# Mutating a minibinder against a Vibrio phage protein

The target is a phage protein from Vibrio, or possibly one domain of it.

Target sequence: MITPSFRQLVHQQFMDLHQAAAFFHVQPVTVKRWLNGTIPVNPMAEKLLNIKARGYLPLDVRWDGFRVHEERATLITPERREFSPKELLSFAYWRDEYRQLIELHGHIEQPKYYPPKENLMPFSG

Starting binder sequence: STEAKLARALEIAREHGGEETARSVERAVANPEDYADIPGYSDSVDGLLDAQLDNLRERFGVPRQ

A model of the two together, with the target as the first chain:
């Protein structure tokens, strides 16, 4: 796999020069000069762009394959499932309810199957 | 046509990305000369719109029409 260049990433991540300039907090002409080779790319800008392009998650093996989808506002898993922040908050509620039921009854049936849904983790009992 | 491409790009942009995305589409179209000396970019309105439509469709998961 070929790693995308700075120019390729800017082209992929932004709709126009002004949008890119706003992200980098520079003037649009500065971005243009980076892209056409008139001046060298600022290393901090390159690092920021790579962070954006990899989905705003740390370079950590435990996060490998995860990314945040900015437009849909979801966390994408390596299995390509998507969870909204609301769904992730709901998970804590369901996990707490499950623990309470285990404490009261000593057992409940574990979930047997998670259907492949982009933004929902099913709860089953 | 170029006019149809612009109308479609603005439609997708406003529906899924809001007015900021629509302004980005309009700015690029209004200033094609800004891209003339950048390798990999088109300096024509039609070519810029093709690239923007591809970007918008992929970004927002919109099927080709």
């Amino acid at each position: 796999m070929i790693t995308p260049s700075f120019r390729q990433l800017v082209h992929q991540q932004f709709m126009d020069l002004h949008q890119a300039a706003a992200f980098f907090h520079v003037q649009p002409v500065t971005v243009k000069r980076w892209l056409n080779g008139t001046i060298p790319v600022n290393p901090m800008a390159e690092k920021l762009l790579n962070i954006k392009a990899r989905g705003y998650l740390p370079l950590d093996v435990r996060w490998d394959g995860f990314r945040v989808h900015e437009e849909r506002a979801t966390l994408i898993t390596p299995e390509r499932r998507e969870f909204s922040p609301k769904e992730l908050l709901s998970f804590a509620y369901w996990r707490d309810e499950y623990r309470q039921l285990i404490e009261l009854h000593g057992h409940i049936e574990q979930p047997k199957y998670y259907p492949p849904k982009e933004n929902l983790m099913p709860f089953s009992g | 046509s170029t006019e149809a491409k612009l109308a479609r790009a603005l439609e997708i942009a406003r529906e899924h990305g809001g007015e900021e995305t629509a302004r980005s589409v309009e700015r690029a179209v209004a200033n094609p000369e800004d891209y003339a000396d950048i390798p990999g970019y088109s300096d024509s309105v039609d070519g810029l719109l093709d690239a923007q439509l591809d970007n918008l469709r992929e970004r927002f998961g919109v099927p080709r029409q």

All structures and outcomes here are computed predictions, and none has been checked by experiment.

1. The binder's Ser24, in helix 2, rests against the target's Met15 and Asp16 and hydrogen bonds to the latter. If I introduce S24N, does predicted binding go down? Yes, it drops, and the starting design remains the running best. The variant cannot be placed reliably on the target, perhaps because asparagine is too bulky for this spot.

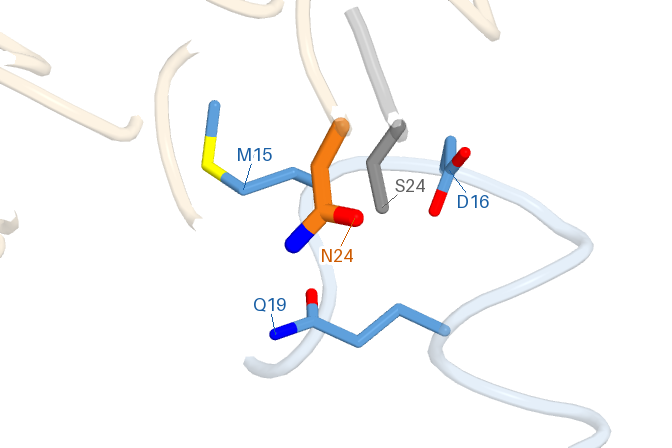
S24N, with the old side chain in gray, the new one in orange, and target Met15, Asp16 and Gln19 in blue. Here and below, any dashes link polar atoms that lie close in one sampled model; a bond that most other predictions lack is treated as absent in the text.

2. The binder's Ala51, in helix 4, only grazes target His11. What does A51K do to predicted affinity? Nothing meaningful, so it is not kept. The lysine packs against His11 and hydrogen bonds to its backbone, but binder Arg59 loses a backbone hydrogen bond with target His69. The gain and loss may cancel.

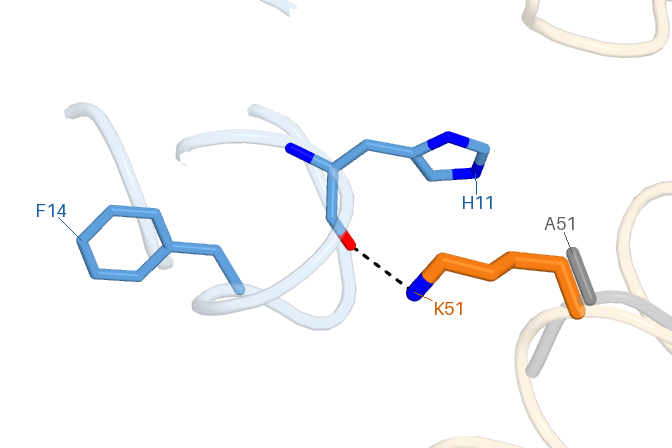
A51K beside target His11 and Phe14.

3. In the binder's loop, Pro39 leans on target Arg7, while Tyr41 packs against target His11 and hydrogen bonds to its backbone. Asn55, in helix 4, bonds to the target backbone at His11 and Gln12 and touches Met15. Does P39Q+Y41L+N55K improve predicted binding? No, it is far worse, with no dependable binding geometry. A looser loop or lost hydrogen bonds could be responsible, but the mutations cannot be separated.

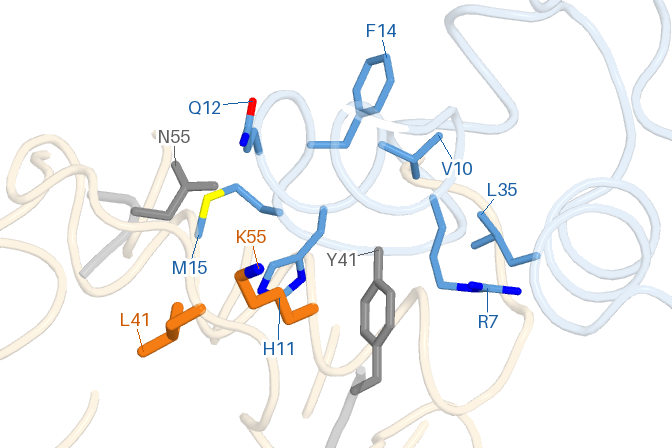
Y41L and N55K laid onto the earlier design's pose, near target Arg7, His11, Gln12 and Met15.

4. Binder Arg27, in helix 2, forms a salt bridge with target Asp16 and touches His18. Binder Glu33, in helix 3, brushes target Lys32, while the loop's Asp37 pairs with that lysine and hydrogen bonds to target Asn36. Is R27A+E33R+D37Q predicted to be better, worse or a tie? Far worse. No convincing complex forms, plausibly because the salt bridges go and a positive charge arrives near Lys32.

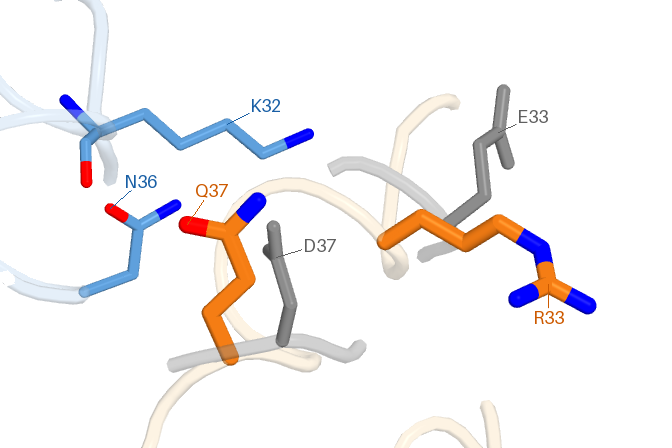
D37Q and E33R with target Lys32 and Asn36.

5. Back at binder Ser24, alanine would remove the hydroxyl that bonds to target Asp16. What is the consequence of S24A for predicted binding? It is essentially unaltered, and serine stays. Alanine fits against target Met15 and Gln19 without that hydrogen bond. Alongside S24N, this suggests that small size matters more here than polarity.

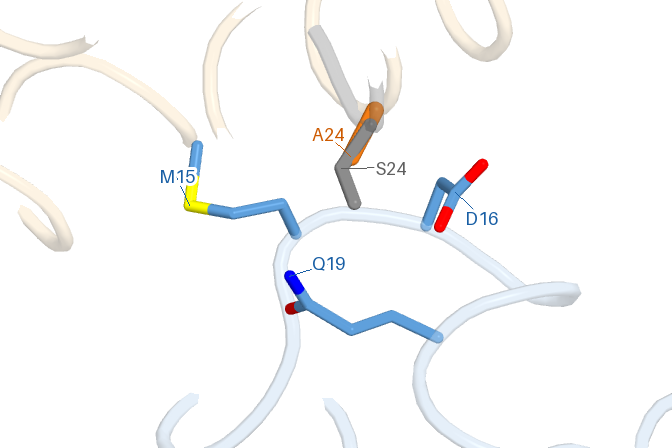
S24A next to target Met15, Asp16 and Gln19.

6. The binder's Tyr35, in helix 3, lies against target Leu17 and hydrogen bonds to its backbone. If I introduce Y35F, does predicted binding fall? Yes, it does. The ring packs against target Asp16 and Leu17 but has no hydroxyl to make the bond. Binder Asp37 also loses its hold on target Lys32 and Asn36. New contacts from binder Glu33 to Lys32 and from Tyr41 to target Arg7 apparently do not compensate.

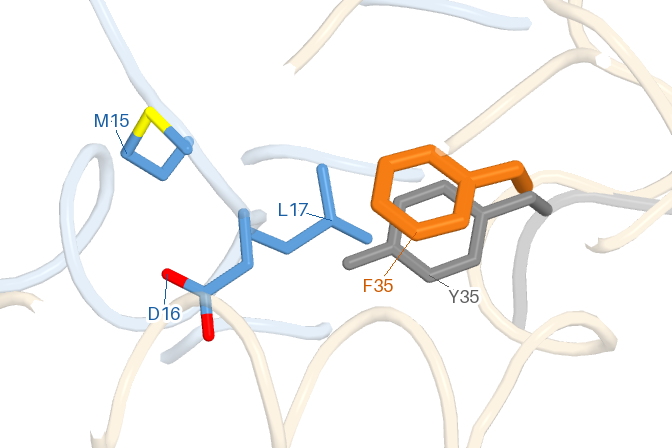
Y35F with target Met15, Asp16 and Leu17.

7. Binder Asp34, in helix 3, skims target Leu17 and Lys32, while binder Tyr41 bonds to target His11 and Ala51 just reaches it. What does D34I+Y41H+A51L do to modelled affinity? It lowers it. Ile34 gains packing with Leu17 and a backbone hydrogen bond with Lys32, but neither His41 nor Leu51 keeps in touch with the target. Losing the grip on His11 may outweigh the gains.

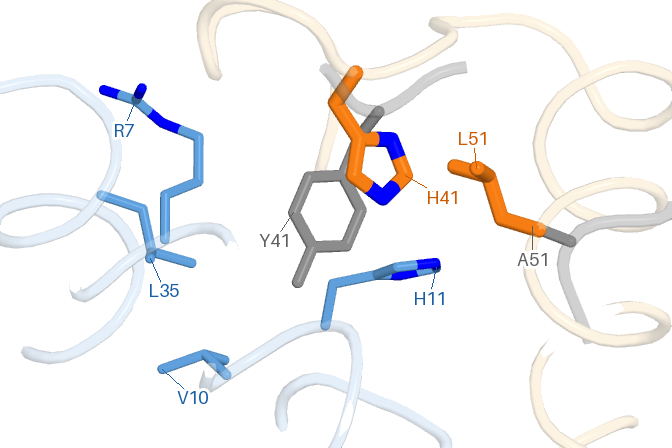
Y41H and A51L near target Arg7, Val10, His11 and Leu35.

8. Aspartate at binder position 35 would replace both the ring and the hydroxyl that meet target Leu17. Does Y35D make predicted binding better? No, it is much worse, and the binder's placement becomes uncertain. A short, charged side chain probably can neither cover the leucine nor reproduce the bond to its backbone.

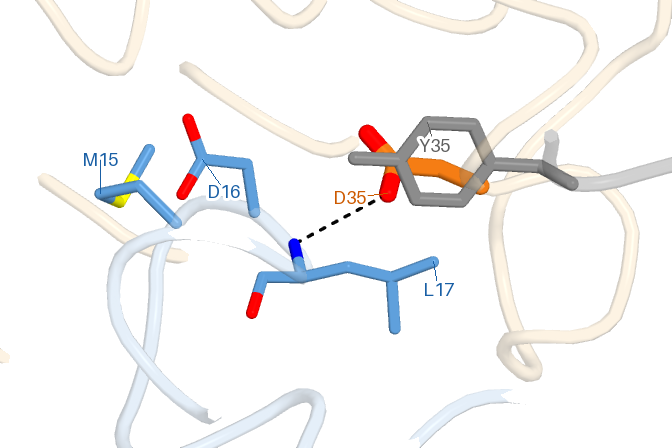
Y35D alongside target Met15, Asp16 and Leu17.

9. The binder's Gly17, in helix 1, makes no lasting contact with the target. Does G17A come out better, worse or tied in the prediction? Better, and it becomes the running best. Ala17 itself only brushes target Glu71, but binder helix 2 gains contacts: Thr21 hydrogen bonds to target Gln19, Ser24 packs against that same residue, and Val25 meets target Met15. Alanine favors helices more than glycine does, so it may steady this part of the fold.

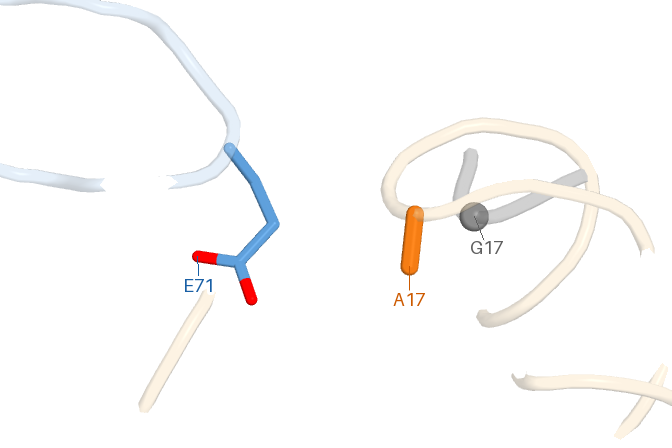
G17A near target Glu71.

10. Binder Glu20, in helix 2, has no regular partner, and Ala51 scarcely reaches target His11. Binder Asn55 bonds to the target backbone at His11 and Gln12 and packs against Gln12 and Met15. What does E20N+A51H+N55E mean for predicted binding? It is enhanced, and these mutations join G17A in the running best. Asn20 packs against target Glu71 and makes a backbone hydrogen bond with it. His51 packs against His11 and bonds to both its side chain and its backbone, while Glu55 simply rests on Gln12. Backbone hydrogen bonds also appear from binder Glu15, His16 and Thr21 to target Arg72, His69 and Glu71, respectively. This wider footprint seems to outweigh contacts lost at target Arg7, His18 and Gln19, though no single mutation can take the credit.

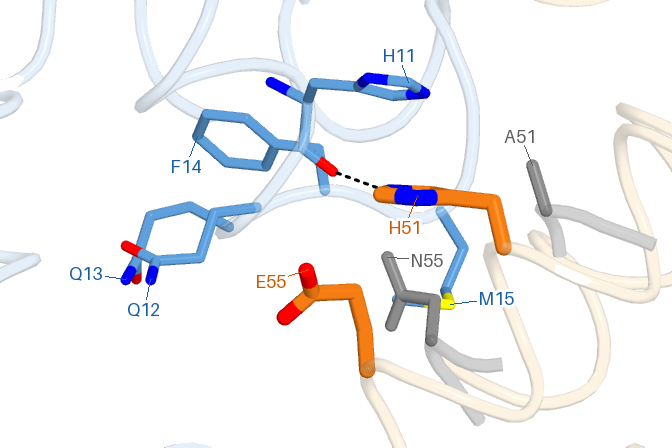
N55E and A51H with the target stretch from His11 to Met15.

11. In the running best, Tyr35 bonds to the backbone of target Leu17, Asp37 forms a salt bridge with target Lys32, and Glu58, in helix 4, forms another with target Arg80. If I introduce Y35F+D37F+E58T, does predicted binding go down? Yes, steeply, leaving no trustworthy pose. Y35F was already harmful alone, and removing the charge pairs probably adds to the damage.

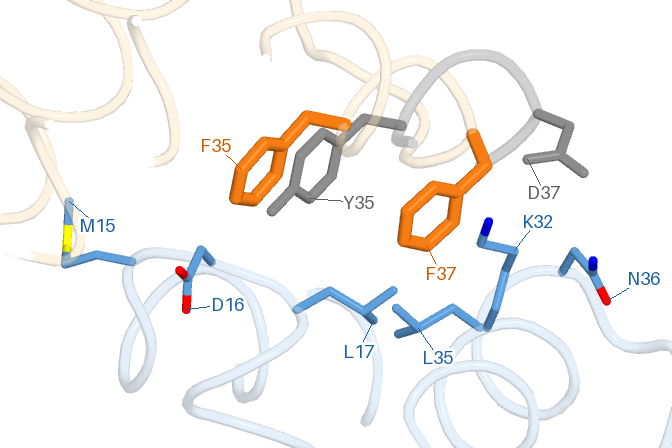
Y35F and D37F near target Leu17, Lys32, Leu35 and Asn36.

12. The binder's Ala17 sits just within reach of target His69 and Glu71. What does A17F do to predicted affinity? It lowers it. The ring does pack against Glu71, but binder Glu15, His16 and Asn20 lose their backbone hydrogen bonds with that target loop. The extra bulk may hold the surfaces apart where alanine lets them close.

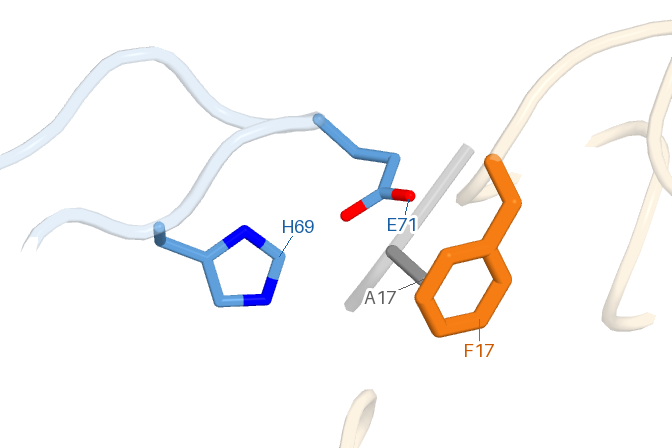
A17F beside target His69 and Glu71.

13. Ile38, in the binder's loop, nestles against target Leu17, Lys32 and Leu35. Is I38F expected to bind better? No, it is predicted to bind far worse, and no clear docking position emerges. Both residues are hydrophobic, so the likely problem is shape: a broad, rigid ring may not fit where branched isoleucine does.

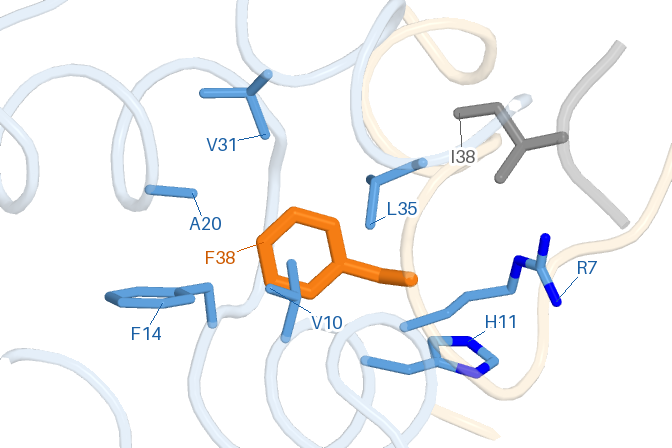
I38F laid onto the earlier design's pose, among target residues including Val10, Phe14, Val31 and Leu35.

14. Binder His16, in helix 1, makes backbone hydrogen bonds with target His69 and Arg72. In helix 2, Thr21 bonds to target Glu71, and Ser24 fits against target Met15, Asp16 and Gln19. Is the prediction for H16Y+T21E+S24R better, worse or a tie? Worse by a wide margin, with no reliable complex. Arginine may crowd position 24, and Glu21 may repel Glu71, although this trial isolates neither effect.

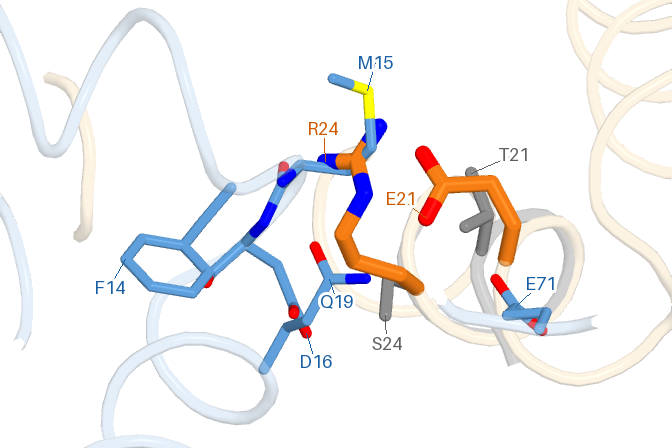
S24R and T21E laid onto the earlier design's pose, near target Met15, Asp16, Gln19 and Glu71.

15. Binder Tyr35 still packs against target Leu17 and bonds to its backbone. How does Y35I affect predicted binding? It is greatly reduced, and the binder finds no well-defined position. Taken with the phenylalanine and aspartate results, this suggests that hydrophobicity is not enough, and that the site wants both the ring's reach and the hydroxyl at its tip.

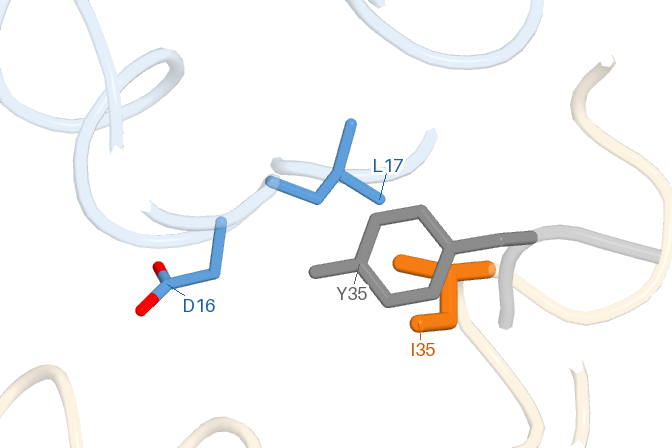
Y35I with target Asp16 and Leu17.

16. Binder Ser24 hydrogen bonds to target Asp16, while binder Tyr41 and His51 both pack against and bond to target His11. If I introduce S24N+Y41F+H51A, does predicted binding drop? Yes, sharply, and the pose is too uncertain to read contacts from. The variant repeats the unfavorable S24N and strips away the groups that bond to His11, so several losses probably combine.

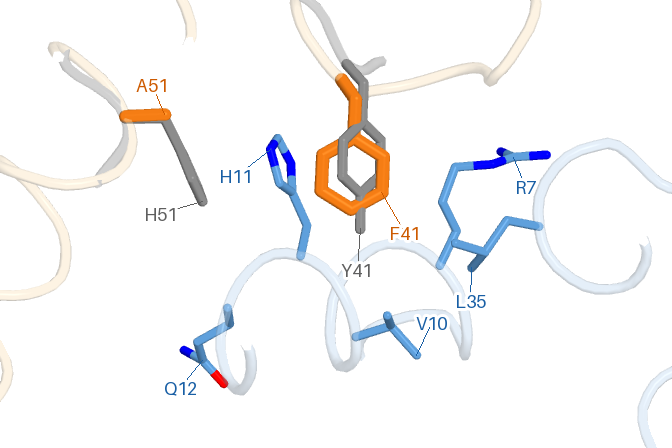
Y41F and H51A laid onto the earlier design's pose, near target Arg7, His11, Gln12 and Leu35.

17. The binder's Arg27 lies against target Asp16 and His18, forming a salt bridge with the aspartate. What does R27E do to computed affinity? It lowers it dramatically, and no credible complex remains. Reversing the charge likely turns attraction to Asp16 into repulsion.

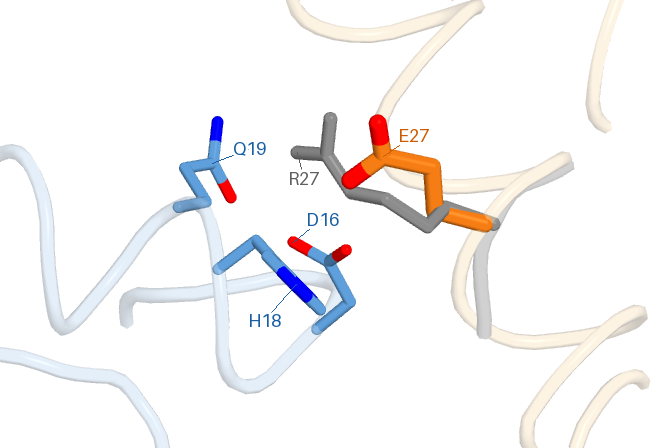
R27E laid onto the earlier design's pose, beside target Asp16, His18 and Gln19.

The best design overall comes from trial 10 and carries G17A+E20N+A51H+N55E. It is predicted to bind far better than the starting design, with a confidently modelled interface.

Final binder sequence: STEAKLARALEIAREHAGENTARSVERAVANPEDYADIPGYSDSVDGLLDHQLDELRERFGVPRQ

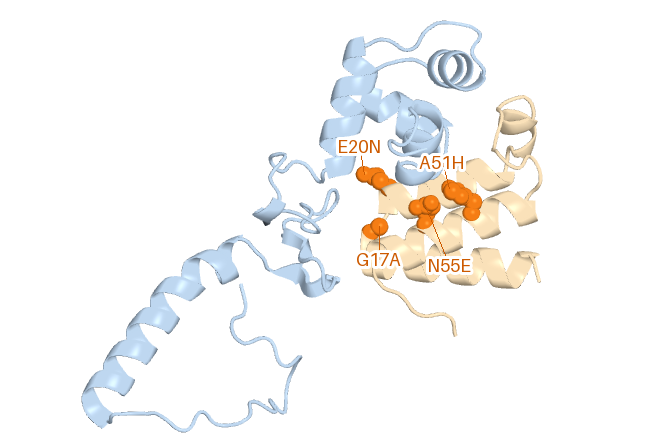
The whole final complex, with the target in pale blue, the binder in pale orange and the side chains that differ from the start as orange spheres.

So what does this target want from a binder? Around target Met15, Asp16 and Leu17, the predictions favor tyrosine at binder position 35, for packing and a bond to the target backbone, and arginine at 27 to pair with Asp16. They also favor isoleucine at 38 and a small residue, serine or alanine, at 24. Binder Val25, Gln52 and Leu56 cover Met15, though no trial tests them.

Toward the target's His69, Glu71 and Arg72, the predictions favor a close approach with backbone hydrogen bonds, seen with alanine at binder position 17, asparagine at 20 and threonine at 21. The best design also holds target His11 with the hydrogen-bonding rings of Tyr41 and His51, and sets acidic Asp37 and Glu58 opposite target Lys32 and Arg80. Apart from Ala17, these choices rest on combined mutations and are less certain.

The predictions disfavor extra bulk at binder positions 17, 24 and 38, a negative charge facing target Asp16, and every replacement tried for Tyr35. They also caution against judging a mutation by its own new contacts, since a side chain can touch more of the target while the binder loses hydrogen bonds elsewhere.